Side-chain replacements in a minibinder against a MarR family regulator

The target is a MarR family winged helix-turn-helix transcriptional regulator from Arthrobacter zhaoguopingii.

Target sequence: MRTPPSYFTNEELRAWGGFLKLNARITTELSLALESSLRLRLVEYEVLLKLATSPEGSLPMSRLAERSYLTLSQSGLSRLVERLRSRGLLTRETCETGDRRSVMVTITPQGRALWEKASAAHAARVRELFLNQLEPEELSGLGDLWQRVLARYDME

The site runs from the target's N-terminal loop along the helix containing L13, W16, K21 and T28, and on to a region around R41, L70, S73 and R79. The binder has 64 residues and faces this surface with two helices and the loop between them.

Starting binder sequence: QSAAEKRLIKLWEEWNRLQLEFAEALADSDDDDTYEIQIYFNNKFADLIDKLEEANAEYQKEQQ

Backbone model:
Amino acid sequence: MRTPPSYFTNEELRAWGGFLKLNARITTELSLALESSLRLRLVEYEVLLKLATSPEGSLPMSRLAERSYLTLSQSGLSRLVERLRSRGLLTRETCETGDRRSVMVTITPQGRALWEKASAAHAARVRELFLNQLEPEELSGLGDLWQRVLARYDME
Amino acid sequence: QSAAEKRLIKLWEEWNRLQLEFAEALADSDDDDTYEIQIYFNNKFADLIDKLEEANAEYQKEQQ
Repeated sequence: MRTPPSYFTNEELRAWGGFLKLNARITTELSLALESSLRLRLVEYEVLLKLATSPEGSLPMSRLAERSYLTLSQSGLSRLVERLRSRGLLTRETCETGDRRSVMVTITPQGRALWEKASAAHAARVRELFLNQLEPEELSGLGDLWQRVLARYDME
Repeated sequence: QSAAEKRLIKLWEEWNRLQLEFAEALADSDDDDTYEIQIYFNNKFADLIDKLEEANAEYQKEQQ
């Protein structure tokens, strides 16, 4: 039995714990900045991001629900989209195909402008809190490390 | 069983309790506050990691 008092070496705990602490710090800072200055929840920002980086700023509702870092039910996503629509940040439109369940969601110019402000603020904080603390070789090495570790999870 | 070992055991028990509370909060959530729940618990885990690092270092020192 591996004893509960020593699940990790000090080196392992520092590496894993460092990741957890940094993620918590950055996520908290982004969430506070989005809510206080832009009245935008982090999950709403991620929906706008997905639309803004899609062709013509549009996605079917089903594609918007697909795997990302979001974990939302269909009803939860529908409520979120309606909240953003009521603020003028996106539109939704039913397609006139034989399948009436096709709903297209499109980011508006207002939504894109808000997303751009949020993205600029996010990038600035990530640099301030994390990326600017790294020497160029450390930054490159970290990128290579993440690519190697994450490669096993990109296979479907 | 040293004081460092007892403290470390207690901190890991607290970690497990937080994991259960996190899972229960997600199960009870209204979906659109999932990120707020994640942020709240991530900060709790981060605080606990600081204590775990300190306690683990003390425990490992005693094993030398």

All structures and binding effects described here are computed, and none is measured. Each design is made from the best one so far, called the baseline, and is compared with it.

Design 1. The T34->V/N42->K/L52->F/A57->R variant is expected to bind the target far less tightly than the baseline. All four positions lie in binder helix 2, where N42 rests against target A24, while T34, L52 and A57 only graze target T71, L13 and N10, respectively. The variant has no reliable predicted placement, so its contacts are unknown. Added bulk and positive charge may suit this face poorly, but no single replacement can be blamed.

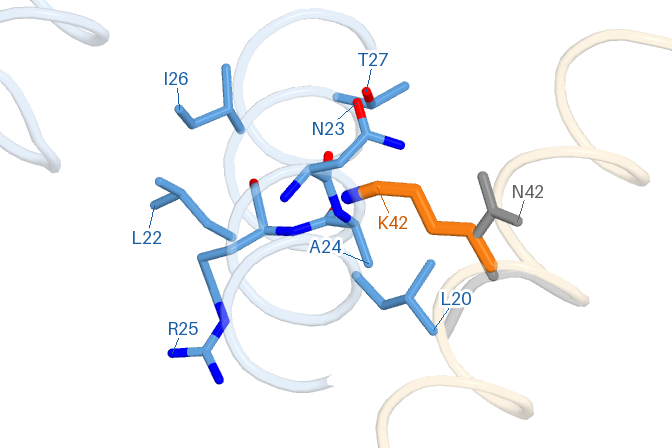
N42->K, with the variant laid onto the earlier design's pose near target N23, A24 and T27; the old side chain is gray, the new one orange and the target's residues blue. Here and below, any dashes link polar atoms that lie close in one sampled model; the discussion ignores those that don't recur across predictions.

Design 2. The predicted effect of L8->W is that binding gets weaker. In binder helix 1, L8 brushes target P5 and S6. Tryptophan lies against P5, and binder E5 gains a salt bridge to target R2, but in helix 2, N56 loses its packing with target L13 and Q60 with target N10. The large ring may shift the binder, buying local contact at the expense of its neighbors.

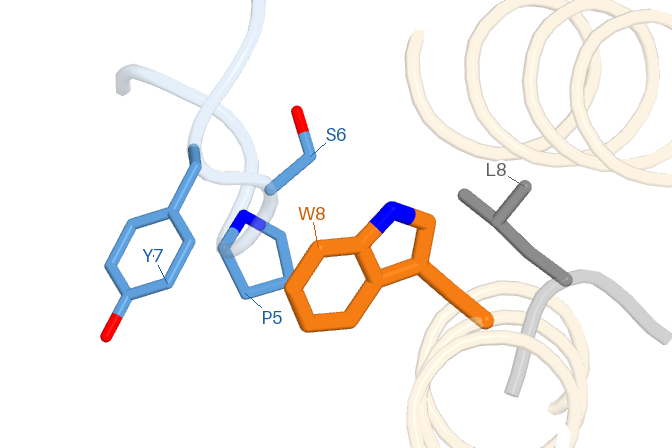
L8->W beside target P5, S6 and Y7.

Design 3. I9->V/D33->S/N56->E/A57->K: a worse binder, by prediction. Binder N56, in helix 2, hydrogen bonds to target N10 and the backbone of F8, and lies against L13. Glutamate keeps only packing with N10, plausibly because it lacks the amide's hydrogen bond donor. Binder V9 picks up target P5, while S33 and K57 give up faint contacts with target R41 and N10. The lost hydrogen bonds are a reasonable suspect, though the replacements are not separated.

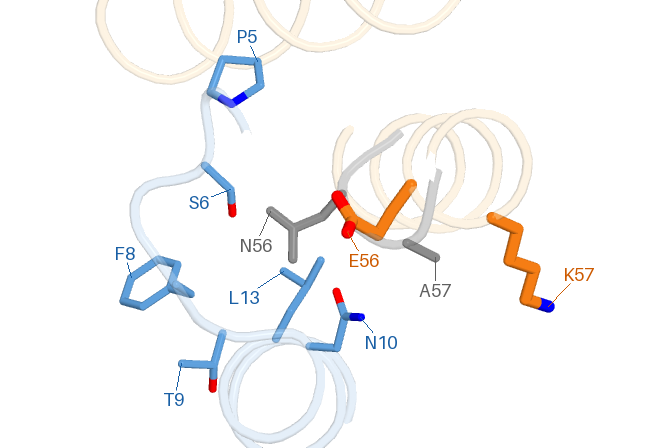
N56->E and A57->K near target F8, N10 and L13.

Design 4. The A57->G variant is expected to bind less tightly than the baseline. Alanine and glycine both sit at the edge of contact with target N10, so the local picture explains little. Far away, binder D30 loses its salt bridge to target R79, and D31 and D32 lose hydrogen bonds to target S73 and R41, with D32 settling against target G76 and R79. Glycine favors a helix less than alanine does, which may loosen helix 2.

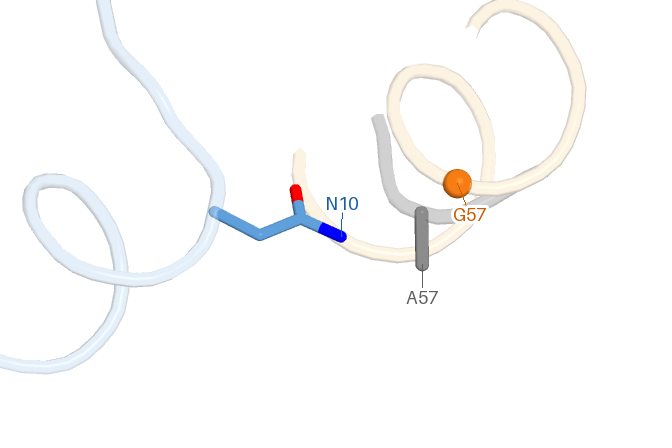
A57->G beside target N10.

Design 5. The predicted effect of W12->Y/Y35->N/N56->L/A57->K is that binding gets much weaker. In the baseline, binder W12 covers target Y7 and F8, and binder Y35 nestles among target L42, V43 and L70 while hydrogen bonding to E46. The replacements shrink both side chains and remove the amide of binder N56. No dependable complex emerges, perhaps because several anchors are disturbed at once.

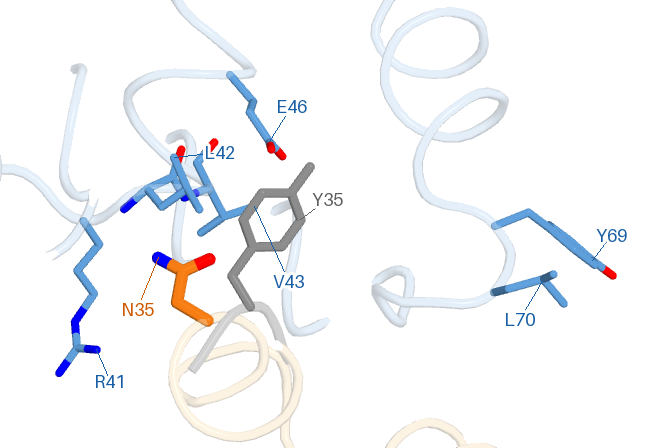
Y35->N near target L42, V43, E46 and L70.

Design 6. N43->D: a far worse binder in the prediction. Binder N43, midway along helix 2, hydrogen bonds to target T28. Aspartate has almost the same shape, but it is charged and cannot donate a hydrogen bond, and the variant finds no convincing position on the target. This single replacement suggests that the spot needs a neutral amide.

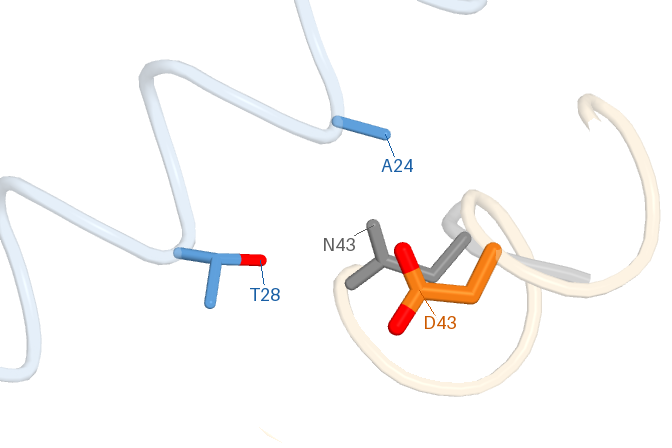
N43->D beside target A24 and T28.

Design 7. The L8->F variant is expected to bind much less tightly than the baseline. Although binder L8 only skims target P5 and S6, phenylalanine leaves the complex without a trustworthy arrangement. Together with design 2, this suggests that a rigid aromatic ring fits poorly here. The contacts do not explain why the smaller ring fares worse.

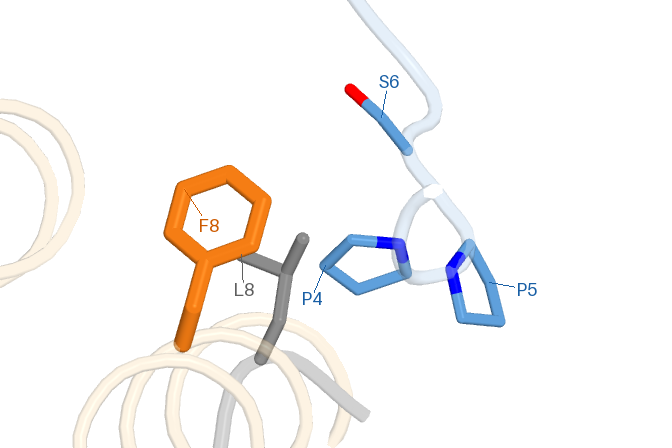
L8->F near target P4, P5 and S6.

Design 8. The computed effect of I49->M is that binding gets stronger. In binder helix 2, I49 lies over target W16, G17, L20 and K21. Methionine lets go of L20 and reaches L13, and its flexible, unbranched chain may follow the shallow surface over G17 more easily. Binder Q38 and Q60 gain hydrogen bonds to the target backbone at T71 and F8, while the loop's hydrogen bonds to target S73 and R41 disappear. M49 is carried into the new baseline.

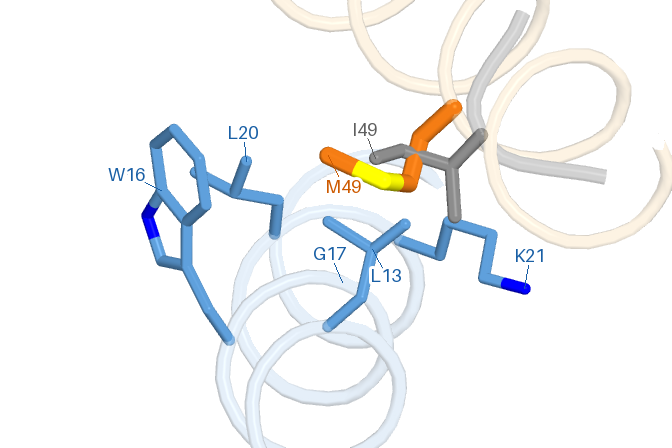
I49->M among target L13, W16, G17, L20 and K21.

Design 9. N42->M/D47->N/L52->V/E53->K: a far worse binder, as modelled. In the baseline, binder D47 forms a salt bridge with target R25, and binder E53 forms one with target K21 while touching L13. Binder N42 and L52 make only marginal contact. The variant cannot be placed reliably. Neutralizing one acid and reversing the other probably works against this basic stretch, although neither change is isolated.

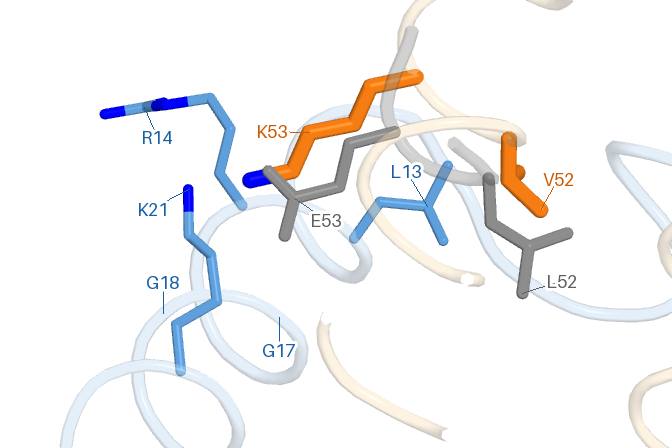
E53->K and L52->V near target L13, R14 and K21.

Design 10. The T34->E variant is expected to bind about as well as the baseline. Near the start of binder helix 2, threonine is just within reach of target T71. The longer glutamate accepts a hydrogen bond from the backbone of target S73, and binder D31 comes to rest against target R79. A new hydrogen bond need not pay, possibly because the carboxylate must shed water to make it. The baseline keeps T34.

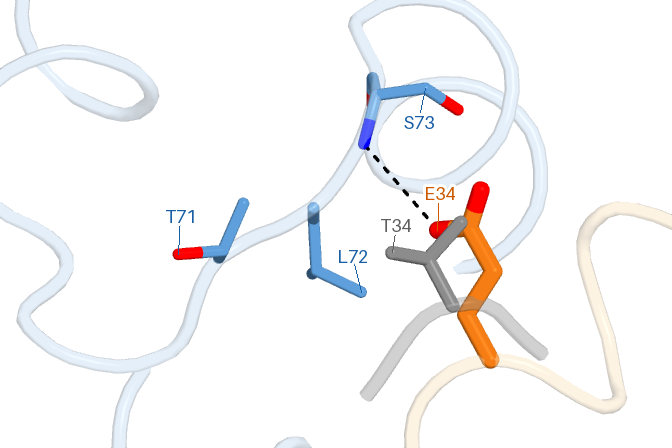
T34->E beside target T71, L72 and S73.

Design 11. The predicted effect of E5->D/L8->M/L52->I/A57->L is that binding gets weaker. In binder helix 1, the shorter D5 loses a faint contact with target Y7, and position 8 moves from target Y7 to P5. In helix 2, I52 gains packing with target L13 as E53 loses it, and L57 remains at the fringe of target N10. These contacts are mostly traded, and they point to no clear cause.

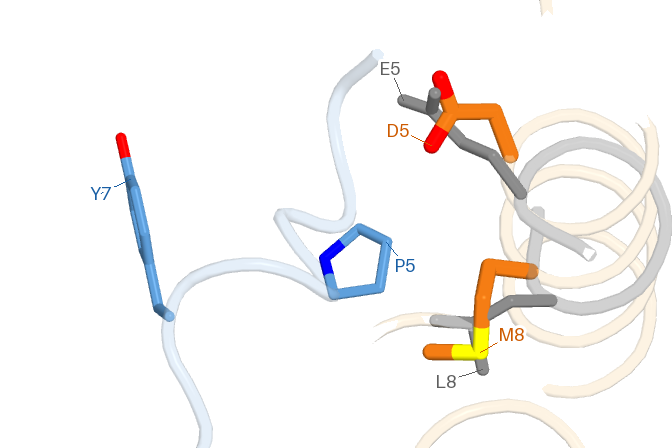
L8->M and E5->D near target P5 and Y7.

Design 12. Y35->R/E36->R/A57->K/Q60->K: a much poorer binder, by prediction. In the baseline, binder Y35 sits against target V43 and L70, E36 pairs with target R41, and Q60 contacts target N10 and the F8 backbone. Every replacement adds positive charge, and no credible bound structure results. Repulsion between the new arginines and target R41 is one plausible contributor.

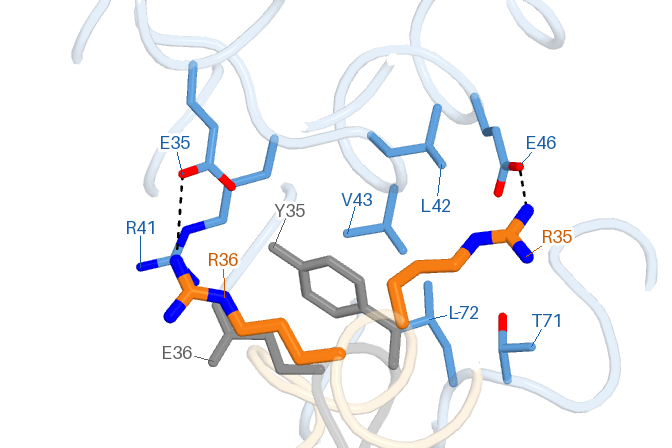
Y35->R and E36->R near target E35, R41, V43 and E46.

Design 13. The E53->H variant is expected to bind far less tightly than the baseline. Binder E53 does double duty, laying its carbon chain against target L13 and its carboxylate against target K21. Histidine is ring-shaped and usually neutral, so it cannot supply that salt bridge, and the binder's placement becomes uncertain. An acid seems important here, which also fits design 9.

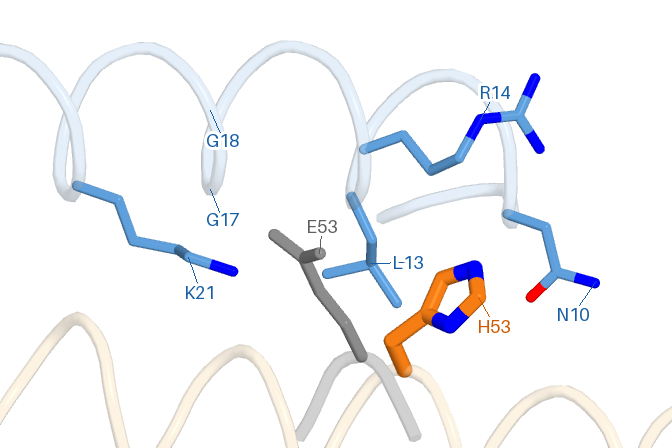
E53->H near target L13, R14 and K21.

Design 14. The predicted effect of D31->G/T34->E/Y35->E/D50->E is that binding gets stronger. Binder E35 keeps the tyrosine's contacts with target V43 and L70, adds packing with R41 and L42, and hydrogen bonds to S31 and the backbone of L42 and V43. Backbone NH groups at the start of a helix are good partners for a carboxylate, which may explain this fit. Binder E34 bonds to both the side chain and backbone of target S73, and E50 preserves the salt bridge to target K21. G31 gives up a salt bridge to target R79, while binder D32 regains its backbone hydrogen bond with target R41. T34->E alone made no clear difference, so the gain presumably involves the other replacements. All four enter the baseline.

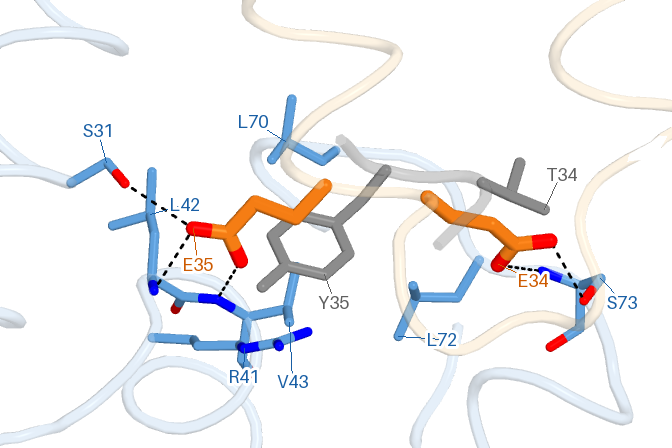
Y35->E and T34->E among target S31, R41, L42, V43, L70 and S73.

Design 15. E36->Y: a better binder in the prediction. Binder E36 forms a salt bridge with target R41. Tyrosine instead lies against R41 and hydrogen bonds to both it and target E35, although binder D32 loses a salt bridge to target R79. A neutral ring with a hydroxyl can serve a basic and an acidic neighbor together, whereas glutamate may be repelled by the acidic one. Y36 joins the baseline.

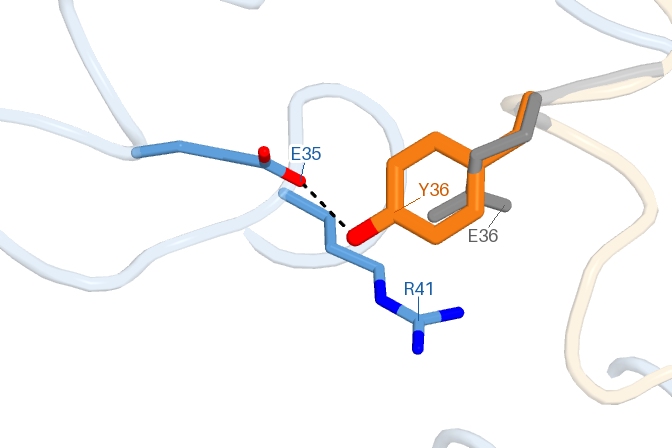
E36->Y beside target E35 and R41.

Design 16. The Y36->K/N43->V/A57->T/Q60->L variant is expected to bind much less tightly than the baseline. Binder K36 keeps none of the tyrosine's contacts, and V43 cannot hydrogen bond to target T28. Binder T57 loses the backbone hydrogen bond that A57 now makes with target N10, and L60 exchanges a hydrogen bond to target S6 and contact with N10 for packing with T9. Polar links vanish all along helix 2, and small gains elsewhere apparently cannot compensate.

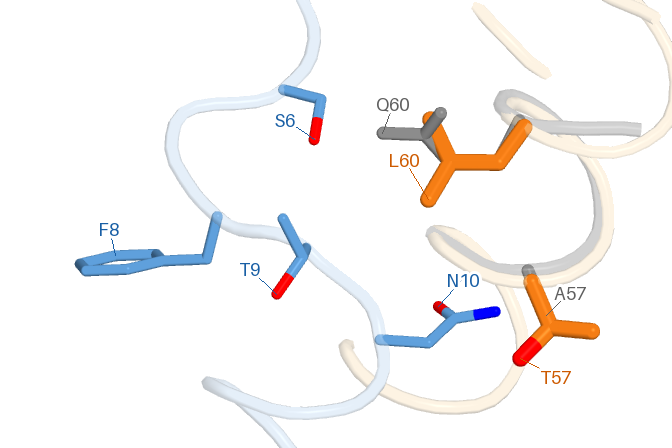
Q60->L and A57->T near target S6, T9 and N10.

Design 17. The computed effect of G31->A/E34->D/A46->F/E53->F is that binding gets far weaker. In the baseline, binder G31 passes close to target S75 and G76, E34 bonds to target S73, and A46 and E53 both meet target K21. The variant yields no dependable complex. The rings may crowd K21 while removing an acidic partner, and aspartate may fall short of S73, but these effects cannot be separated.

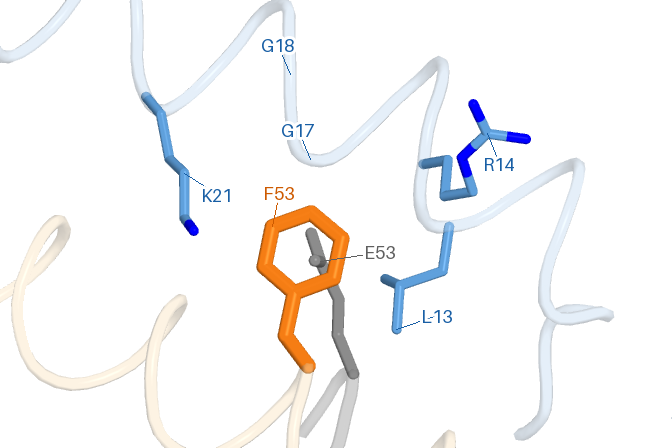
E53->F near target L13, G17 and K21.

The best overall is design 15, which carries D31->G/T34->E/Y35->E/E36->Y/I49->M/D50->E. It is predicted to bind far better than the starting binder, and its interface is modelled with confidence.

Final binder sequence: QSAAEKRLIKLWEEWNRLQLEFAEALADSDGDDEEYIQIYFNNKFADLMEKLEEANAEYQKEQQ

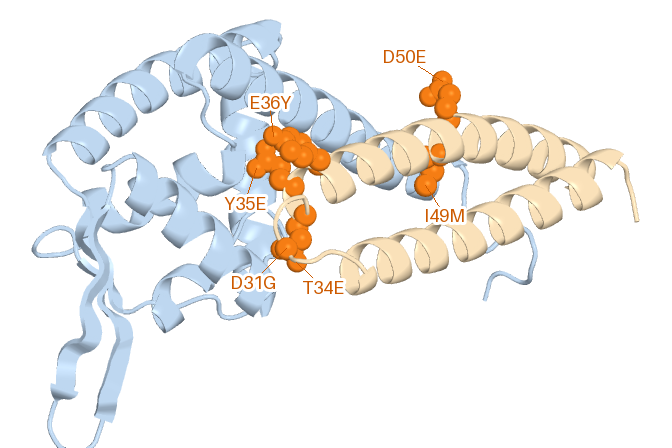
The whole final complex, with the target pale blue, the binder pale orange and the side chains that differ from the start as orange spheres.

The predictions favor a binder whose second helix carries most of the interface. Along the target's L13 to T28 stretch, they favor flexible methionine at binder position 49, an acid at 53 facing target K21, and a neutral amide at 43 for target T28. Near target R41, they favor tyrosine at binder position 36. Glutamates at 34 and 35, reaching target S73 and the L42 and V43 backbone, are favored as a set with G31 and E50.

The favored design also keeps binder W12 and W15 against the target's aromatic and aliphatic residues, N56 and Q60 hydrogen bonded near its N-terminus, and D30 and D32 paired with target R79 and R83, though none of these is tested alone. The predictions argue against aromatic rings at binder position 8, glycine at 57, aspartate at 43 and loss of the acid at 53. Every design that adds lysine or arginine to helix 2 is also predicted to bind less well, although always alongside other replacements.